# Mutating a nanobody against an ankyrin repeat protein

A helical phenylalanine, side by side with a tyrosine, gave the binding site its most distinctive feature: an aromatic patch bordered by an asparagine-rich turn and a largely nonpolar stretch of helix. The target was an ankyrin repeat domain-containing protein from Flavobacteriales, possibly one domain of it, and the binder was a nanobody. All structures and binding effects described here were computed and would have to be confirmed by experiment.

Target sequence: MKNLIFLLFVSQFAFASINLNSNNSVEELMLKSIKSNNLDEVKKLLSSRKLSARSVIDGKPLLVHAVLNDNANVVNLLIRYGAQPFTDICSEGLNAMEWSIKSNSYFARAELIVIKILHN

Starting nanobody: QVQLQESGGGLVQAGGSLRLSCAASGTSNTLKVMGWYRQAPGKERELVAGIKDDGTTKYADSVKSRFTISRDNAKNTVYLQMNSLKPEDTAVYYCAALLDIPTFLFYWGQGTQVTVSS

Folding the sequences together gives this model.
């Protein structure tokens, strides 16, 4: 009886650990894909709905991560999947456009300017 | 005011090379960023390569190691050397530039067709 109860608790703990690792693995893969400018992998993660384009990782929307890495094509892709460059803010209170200025992310900034022109 | 004129596009066989050029006129200011976008029919616009006035470059992963961007700041001219061309490189290529001062003005050329046949 005592050993059966112990096995049940270990199983629940292992299940919780596996779920946490799965979430961390998907987020880690997304951040790696954004950093490496891997559009195909970013698109797979978004189209399979494993993450939203508006997801927040480490206090930053995915779009801010793309801006900080100055990856213009990831910026474009995220916005096409619903990321909000002017309204979604990071924990510091800055949006993606403001970050493109602060971090001197000129390729991302050029992309955001094009998107703003086309929206108008 | 600023005008961008692309040249060097055309038809080429797979494995071939092309060199694109883009000259900016209408400004004496050094352009902060110059670069190349491409768009194929039914596909989204993609930054192919960009170069800052300090020489910092960025490439799309799909063209890395095959394409080389360079610039001549004195002529406000940017170049794209395209080697080992593939049919999936077929697109209209647009020169683009960002002027930093006094505001961030963005300029876009008319485009030049690149067609890569198998």

Residues are numbered sequentially along each chain, not by an antibody scheme. In the starting model, the nanobody's CDR1 and CDR2 loops met the aromatic pair, target Tyr106 and Phe107, while CDR3 lay along the same helix from Arg109 to Val114. Each candidate was made from, and compared with, the best design so far. Mutations were carried forward only where stated.

## T57S

Binder Thr57, in CDR2, only grazed target Phe107. Replacing it with serine was predicted to leave binding essentially unchanged. Ser57 made no lasting contact, suggesting that the lost methyl group had contributed little.

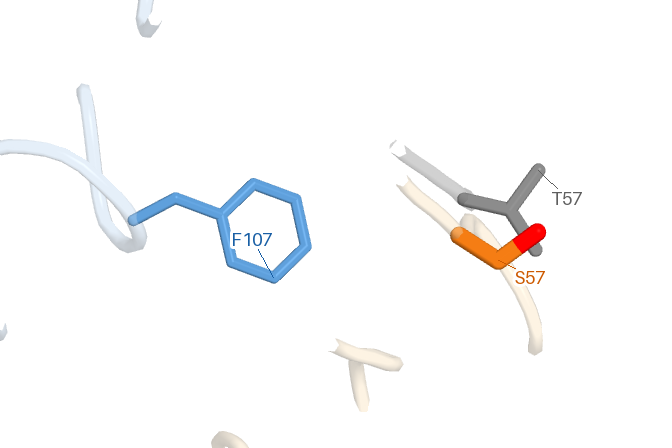
T57S beside target Phe107, with the old side chain in gray, the new one in orange and the target in blue. These views use one predicted model apiece and draw its polar contacts as dashes; the discussion ignores those that don't recur across predictions.

## K58V/D100M

Binder Lys58, in CDR2, hydrogen-bonded to target Asn71 and the backbone of Asn69, and rested against Asp70 and Phe107. Binder Asp100, in CDR3, formed a salt bridge with target Arg109. The predicted effect of the two mutations was negative, and the complex could not be modelled reliably. Neither nonpolar replacement could reproduce the original polar bonds, though the blame could not be divided between them.

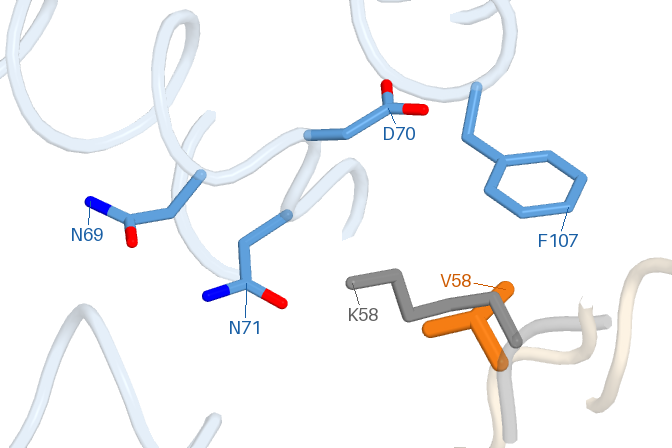
K58V with target Asn69, Asp70, Asn71 and Phe107.

## V33Y/Y59R

Binder Val33, in CDR1, lay against target Tyr106 and Phe107, and the backbone of Tyr59, in CDR2, bonded to target Asn37. Predicted binding stayed about level after both were mutated. Tyr33 met target Phe107 and Ala110, and the backbone of Arg59 bonded to Asn73. Framework contacts with target Asn73, Arg80 and Glu111 disappeared while new packing arose at Phe107 and Val114, so gains and losses may have cancelled.

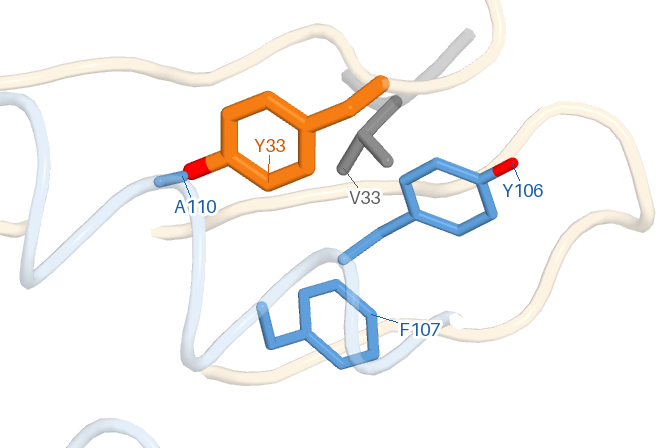
V33Y with target Tyr106, Phe107 and Ala110.

## K32Y/K52F

Binder Lys32, in CDR1, leaned on target Tyr106, and Lys52, in CDR2, on both Tyr106 and Phe107. Making both lysines aromatic was predicted to impair binding severely. No dependable pose emerged to explain this, but rigid rings may fit the patch less readily than flexible lysine chains.

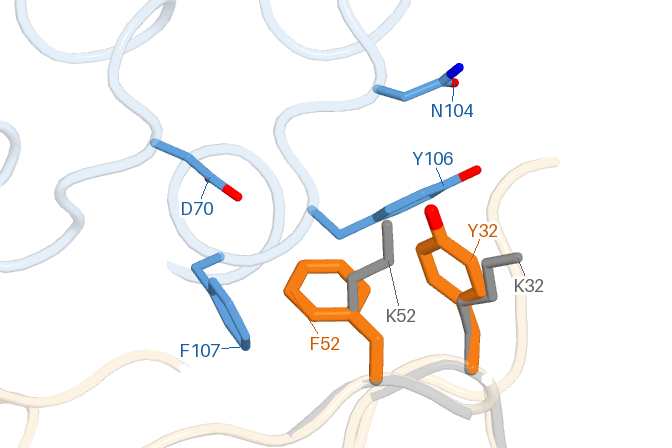
K32Y/K52F laid onto the earlier design's pose, with target Asp70, Asn104, Tyr106 and Phe107.

## V33A

This candidate shortened binder Val33, which touched target Tyr106 and Phe107. The mutation was predicted to improve binding and was kept. Ala33 still reached both rings, and its neighbors gained contacts: binder Leu47 with target Phe107, Phe104 with Tyr106, and Lys52 with the backbone of Asn104. The smaller side chain probably let the surrounding surface settle closer.

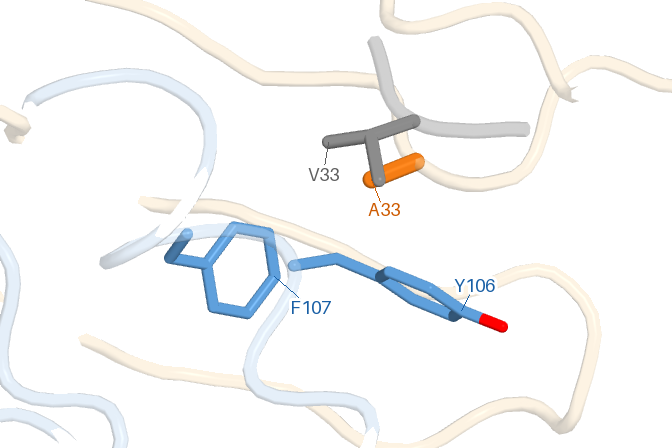
V33A with target Tyr106 and Phe107.

## K58R

Arginine preserved the charge of binder Lys58, which contacted target Asn69, Asp70, Asn71 and Phe107. The predicted effect was strongly negative. Arg58 retained the Asn69 backbone bond and the Phe107 contact but lost Asp70 and Asn71. The turn seemed to suit lysine's compact amino group better than a broad, flat guanidinium.

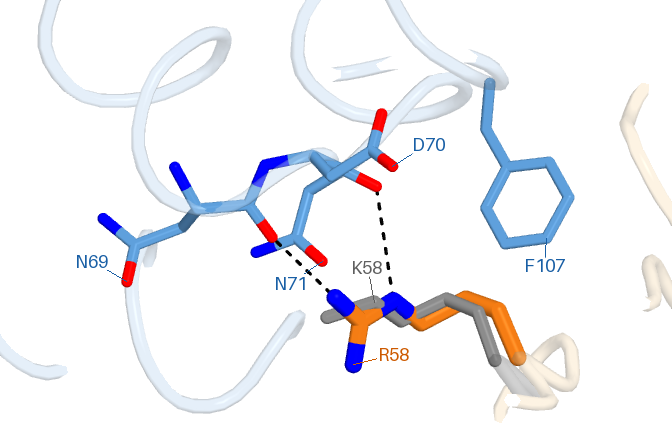
K58R with target Asn69, Asp70, Asn71 and Phe107.

## A33K/K58R

Here binder Ala33, against the target's aromatic pair, became lysine, and Lys58, at the Asn69–Asn71 turn, became arginine. Together they were predicted to impair binding greatly, and the model gave no trustworthy arrangement. Because K58R had been damaging alone, little could be inferred about Lys33.

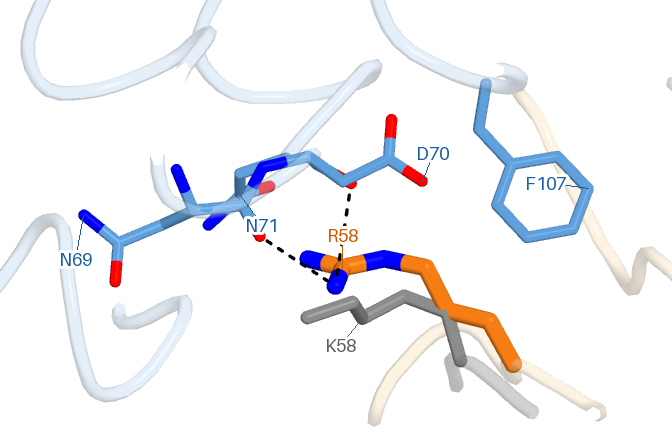
K58R, from A33K/K58R, with target Asn69, Asp70, Asn71 and Phe107.

## P102S/F104L

In CDR3, binder Pro102 had no steady partner, whereas Phe104 lay against target Tyr106, Arg109 and Ile113. The predicted effect was positive, and both mutations were carried forward. Ser102 brushed target Arg109, and Leu104 met Ile113 and Lys116. Binder Asp100 gained a hydrogen bond to target Tyr106, and binder Ile101 came against Asn104 and Tyr106, although Ala33 and Lys52 lost some contacts. Removing the proline, the aromatic ring or both may have let the loop reseat.

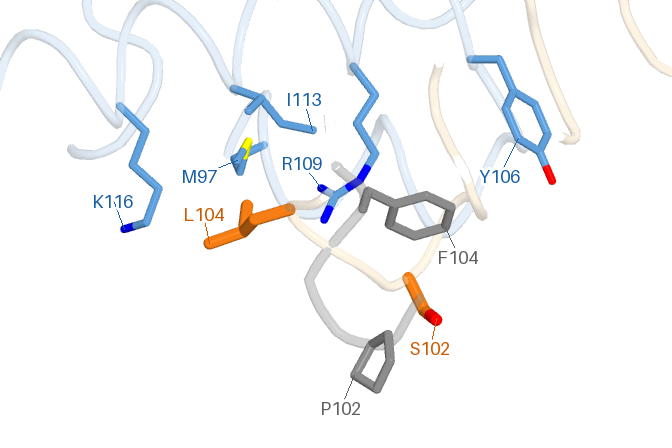
P102S/F104L with target Met97, Tyr106, Arg109, Ile113 and Lys116.

## K58W

Tryptophan replaced binder Lys58, still hydrogen-bonded to target Asn71 and the Asn69 backbone. This was predicted to impair binding. Trp58 rested on target Asn37, Asn71 and Phe107 without making either bond, and binder Leu104 left Lys116. The ring's packing apparently did not repay the lost polar interactions.

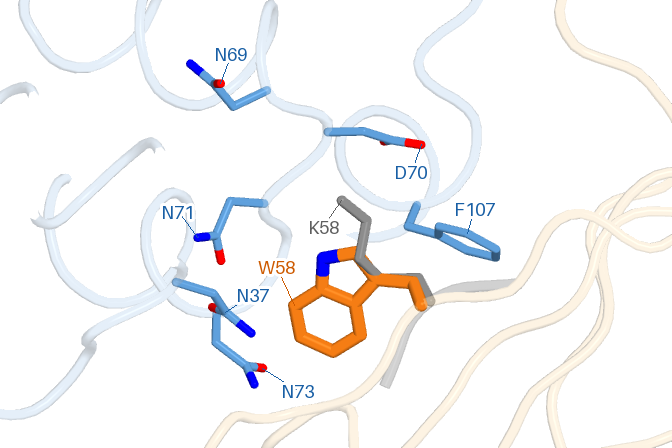
K58W with target Asn37, Asn69, Asp70, Asn71, Asn73 and Phe107.

## F106S

Binder Phe106, in CDR3, covered target Ala110 and Val114. With serine in its place, the predicted effect was markedly negative. Ser106 only skimmed the helix, and binder Glu44, Asp100 and Leu104 lost contacts with target Arg80, Tyr106 and Ile113, respectively. A small polar group probably left this hydrophobic surface poorly covered.

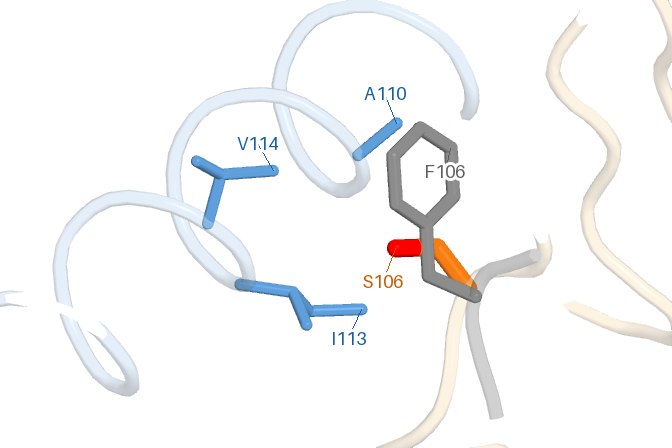
F106S with target Ala110, Ile113 and Val114.

## I51V/F106W

Binder Ile51, in CDR2, had marginal contact with target Phe107, while binder Phe106 sat on Ala110 and Val114. Mutating the pair was predicted to impair binding. Val51 remained marginal, and Trp106 traded target Val114 for Tyr106 and Phe107. Binder Ala33 and Lys52 gained contacts, but Lys58 left target Phe107, and Asp100 and Thr103 lost hydrogen bonds. The larger ring may have displaced its neighbors, though it was not tested alone.

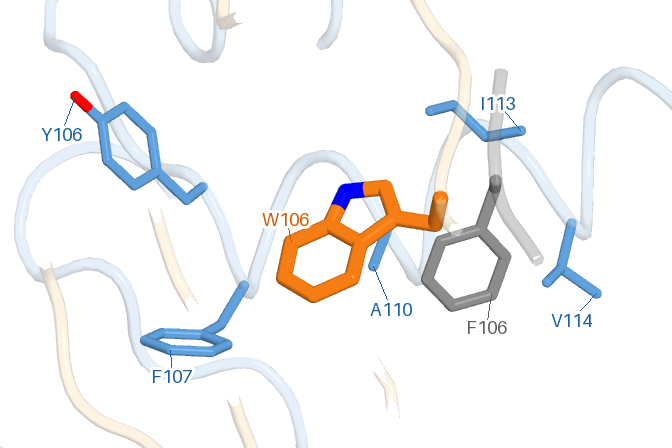
F106W with target Tyr106, Phe107, Ala110, Ile113 and Val114.

## Y59G/F106I

Binder Tyr59 by now scarcely reached target Asn37, and binder Phe106 still lay on Ala110 and Val114. This candidate was predicted to improve binding and became the best design so far. The Gly59 backbone bonded to target Asn37, Ile106 fitted against Ala110 and Ile113, and binder Ala33 regained Phe107. Binder Leu104 loosened from the helix, and Asp100 lost its bond to target Tyr106. Glycine's flexibility, isoleucine's compact nonpolar shape or both could have accounted for the gain.

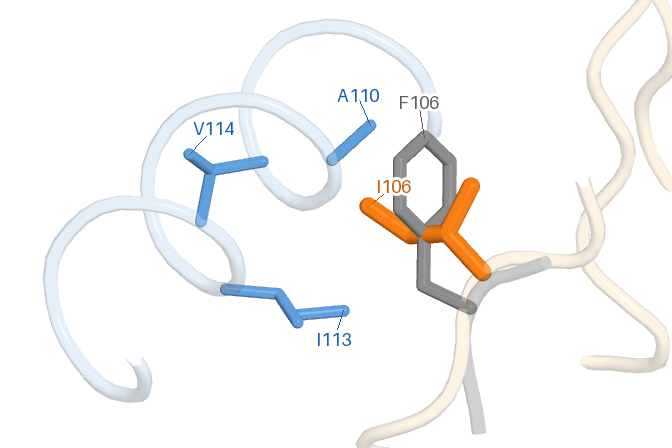
F106I with target Ala110, Ile113 and Val114.

## T103S

Binder Thr103, in CDR3, used its backbone to hydrogen-bond to target Arg109. The predicted effect of serine was neutral. The bond survived, as might be expected of one that did not involve the side chain.

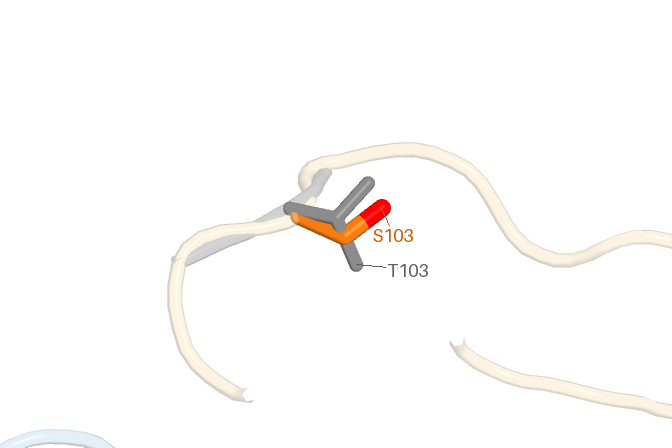
T103S, with no target residue close enough to be drawn.

## K58W

Binder Lys58, now next to Gly59, still engaged the target's Asn69–Asn71 turn and Phe107. In this setting tryptophan was predicted to impair binding sharply. Trp58 touched only target Asn37 and Phe107. Binder Asp61 reached Asn37, but Gly59 lost its bond there and Ala33 left Phe107, suggesting that the disturbance spread beyond the missing lysine bonds.

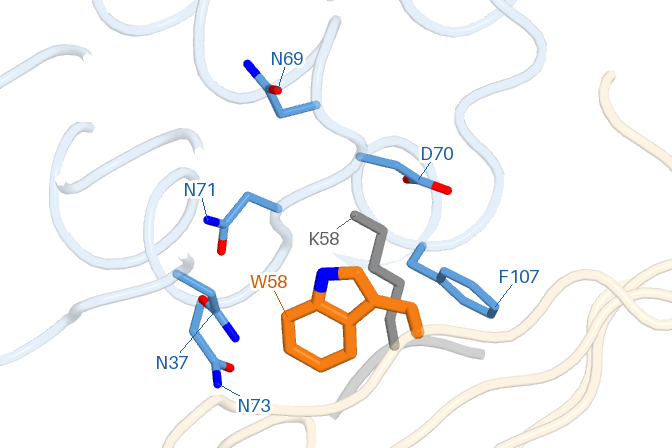
K58W with target Asn37, Asn69, Asp70, Asn71, Asn73 and Phe107.

## I101D

Binder Ile101, in CDR3, nestled among the target's own Ile101, Asn104, Tyr106 and Arg109, with backbone hydrogen bonds to the latter two. Aspartate had a large negative predicted effect. Asp101 touched and hydrogen-bonded to target Tyr106 alone, and binder Thr103 lost its bond to Arg109. Despite the nearby arginine, this niche appeared to favor hydrophobic bulk over a negative charge.

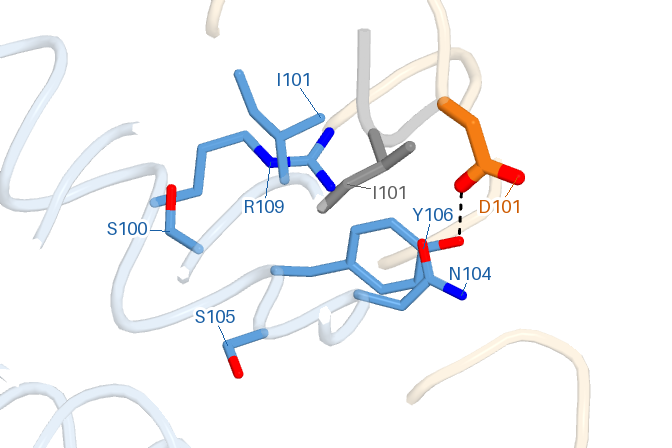
I101D with target Ser100, Ile101, Asn104, Ser105, Tyr106 and Arg109.

## L98P/L104Y

In CDR3, binder Leu98 lay against target Tyr106 and Ala110, while Leu104 lightly brushed Met97, Arg109, Ile113 and Ile117. The double mutation was predicted to impair binding substantially. Pro98 met target Phe107 and Ala110, and Tyr104 touched Ile113 and hydrogen-bonded to Lys116. However, binder Ile101 came away from target Asn104 and Tyr106. Either mutation may have reshaped the loop at the expense of those contacts.

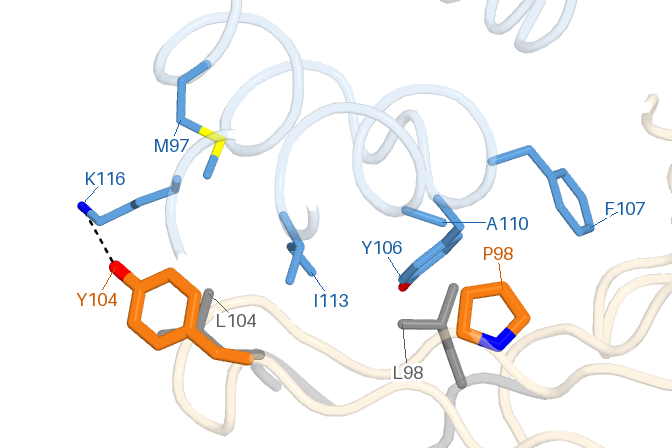
L98P/L104Y, with the old binder laid onto the new pose, beside target Met97, Tyr106, Phe107, Ala110, Ile113 and Lys116.

## L98I/I101V

These conservative mutations altered binder Leu98, on target Tyr106 and Ala110, and binder Ile101, in the niche beside Tyr106 and Arg109. Their predicted effect was heavily negative. Ile98 lost target Ala110, and Val101 kept only its Tyr106 packing and backbone bond to Arg109. Binder Lys52 gained polar bonds to target Asp70 and Asn104, but these apparently could not offset the thinner CDR3 packing, for which either mutation could have been responsible.

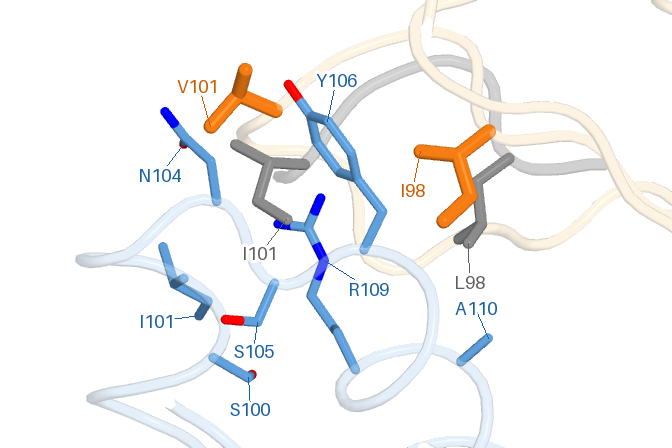
L98I/I101V with target Ser100, Ile101, Asn104, Ser105, Tyr106, Arg109 and Ala110.

## I101L

Leucine replaced binder Ile101, which spanned target Ile101, Asn104, Tyr106 and Arg109. No appreciable change in binding was predicted. Leu101 retained target Asn104, Tyr106 and the backbone bond to Arg109, although its other contacts and binder Thr103's bond lapsed. An equally large hydrophobic side chain seemed sufficient.

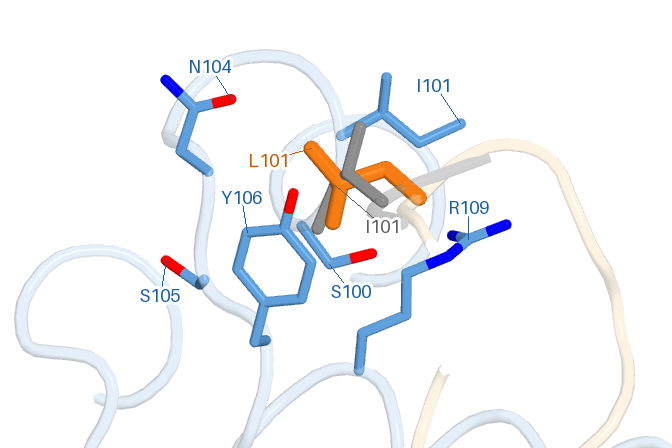
I101L with target Ser100, Ile101, Asn104, Ser105, Tyr106 and Arg109.

## I106L

Binder Ile106, against target Ala110 and Ile113, was exchanged for leucine. The predicted effect was negligible. Leu106 kept only Ala110, while binder Ile101 gained target Ser100. Nonpolar character and size probably mattered more here than branching.

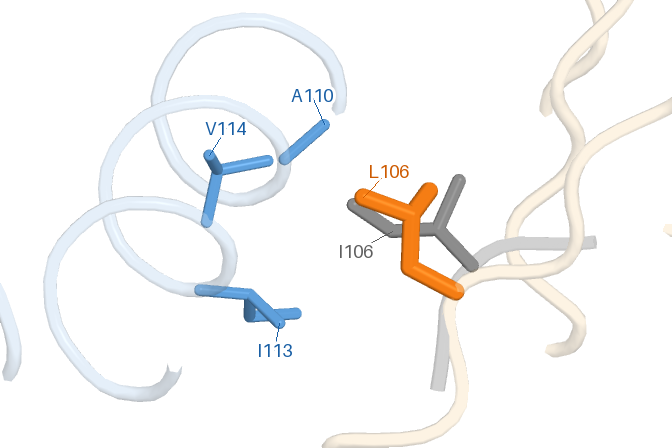
I106L with target Ala110, Ile113 and Val114.

## The resulting design

The best design overall carried V33A/Y59G/P102S/F104L/F106I. It was predicted to bind far better than the starting nanobody, and its interface was modelled with confidence.

Final nanobody: QVQLQESGGGLVQAGGSLRLSCAASGTSNTLKAMGWYRQAPGKERELVAGIKDDGTTKGADSVKSRFTISRDNAKNTVYLQMNSLKPEDTAVYYCAALLDISTLLIYWGQGTQVTVSS

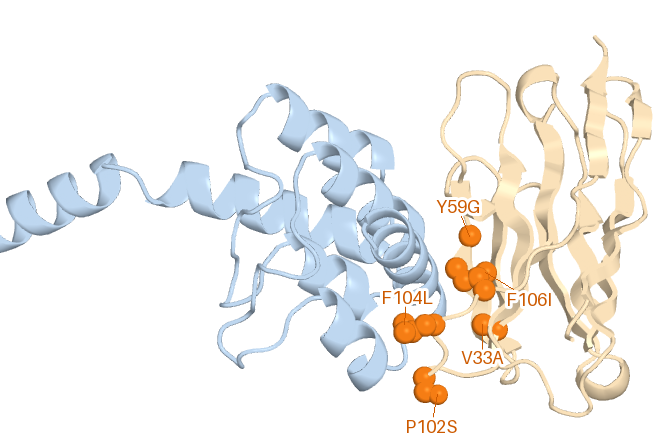
The final complex, with the target in pale blue, the binder in pale orange and side chains that differ from the start as orange spheres.

## What the target wanted from a binder

The predictions favored close packing around target Tyr106 and Phe107, supplied by a small alanine at binder position 33 together with Lys32, Leu47, Lys52 and Leu98. At the target's Asn69–Asn71 turn they favored lysine at binder position 58, and every candidate that replaced it fared worse.

Along the helix, they favored medium-sized aliphatic side chains: isoleucine or leucine at binder position 101, beside target Tyr106 and Arg109, and at binder position 106, over Ala110. Gly59, Ser102 and Leu104 belonged to favorable pairs of mutations, but their separate contributions remained unknown.

The predictions argued against arginine or tryptophan at binder position 58, aspartate at 101 and serine at 106. With less certainty, because they were tested only in pairs, they also disfavored aromatic rings at 32 and 52, tryptophan at 106, tyrosine at 104, valine at 101, and proline or isoleucine at 98.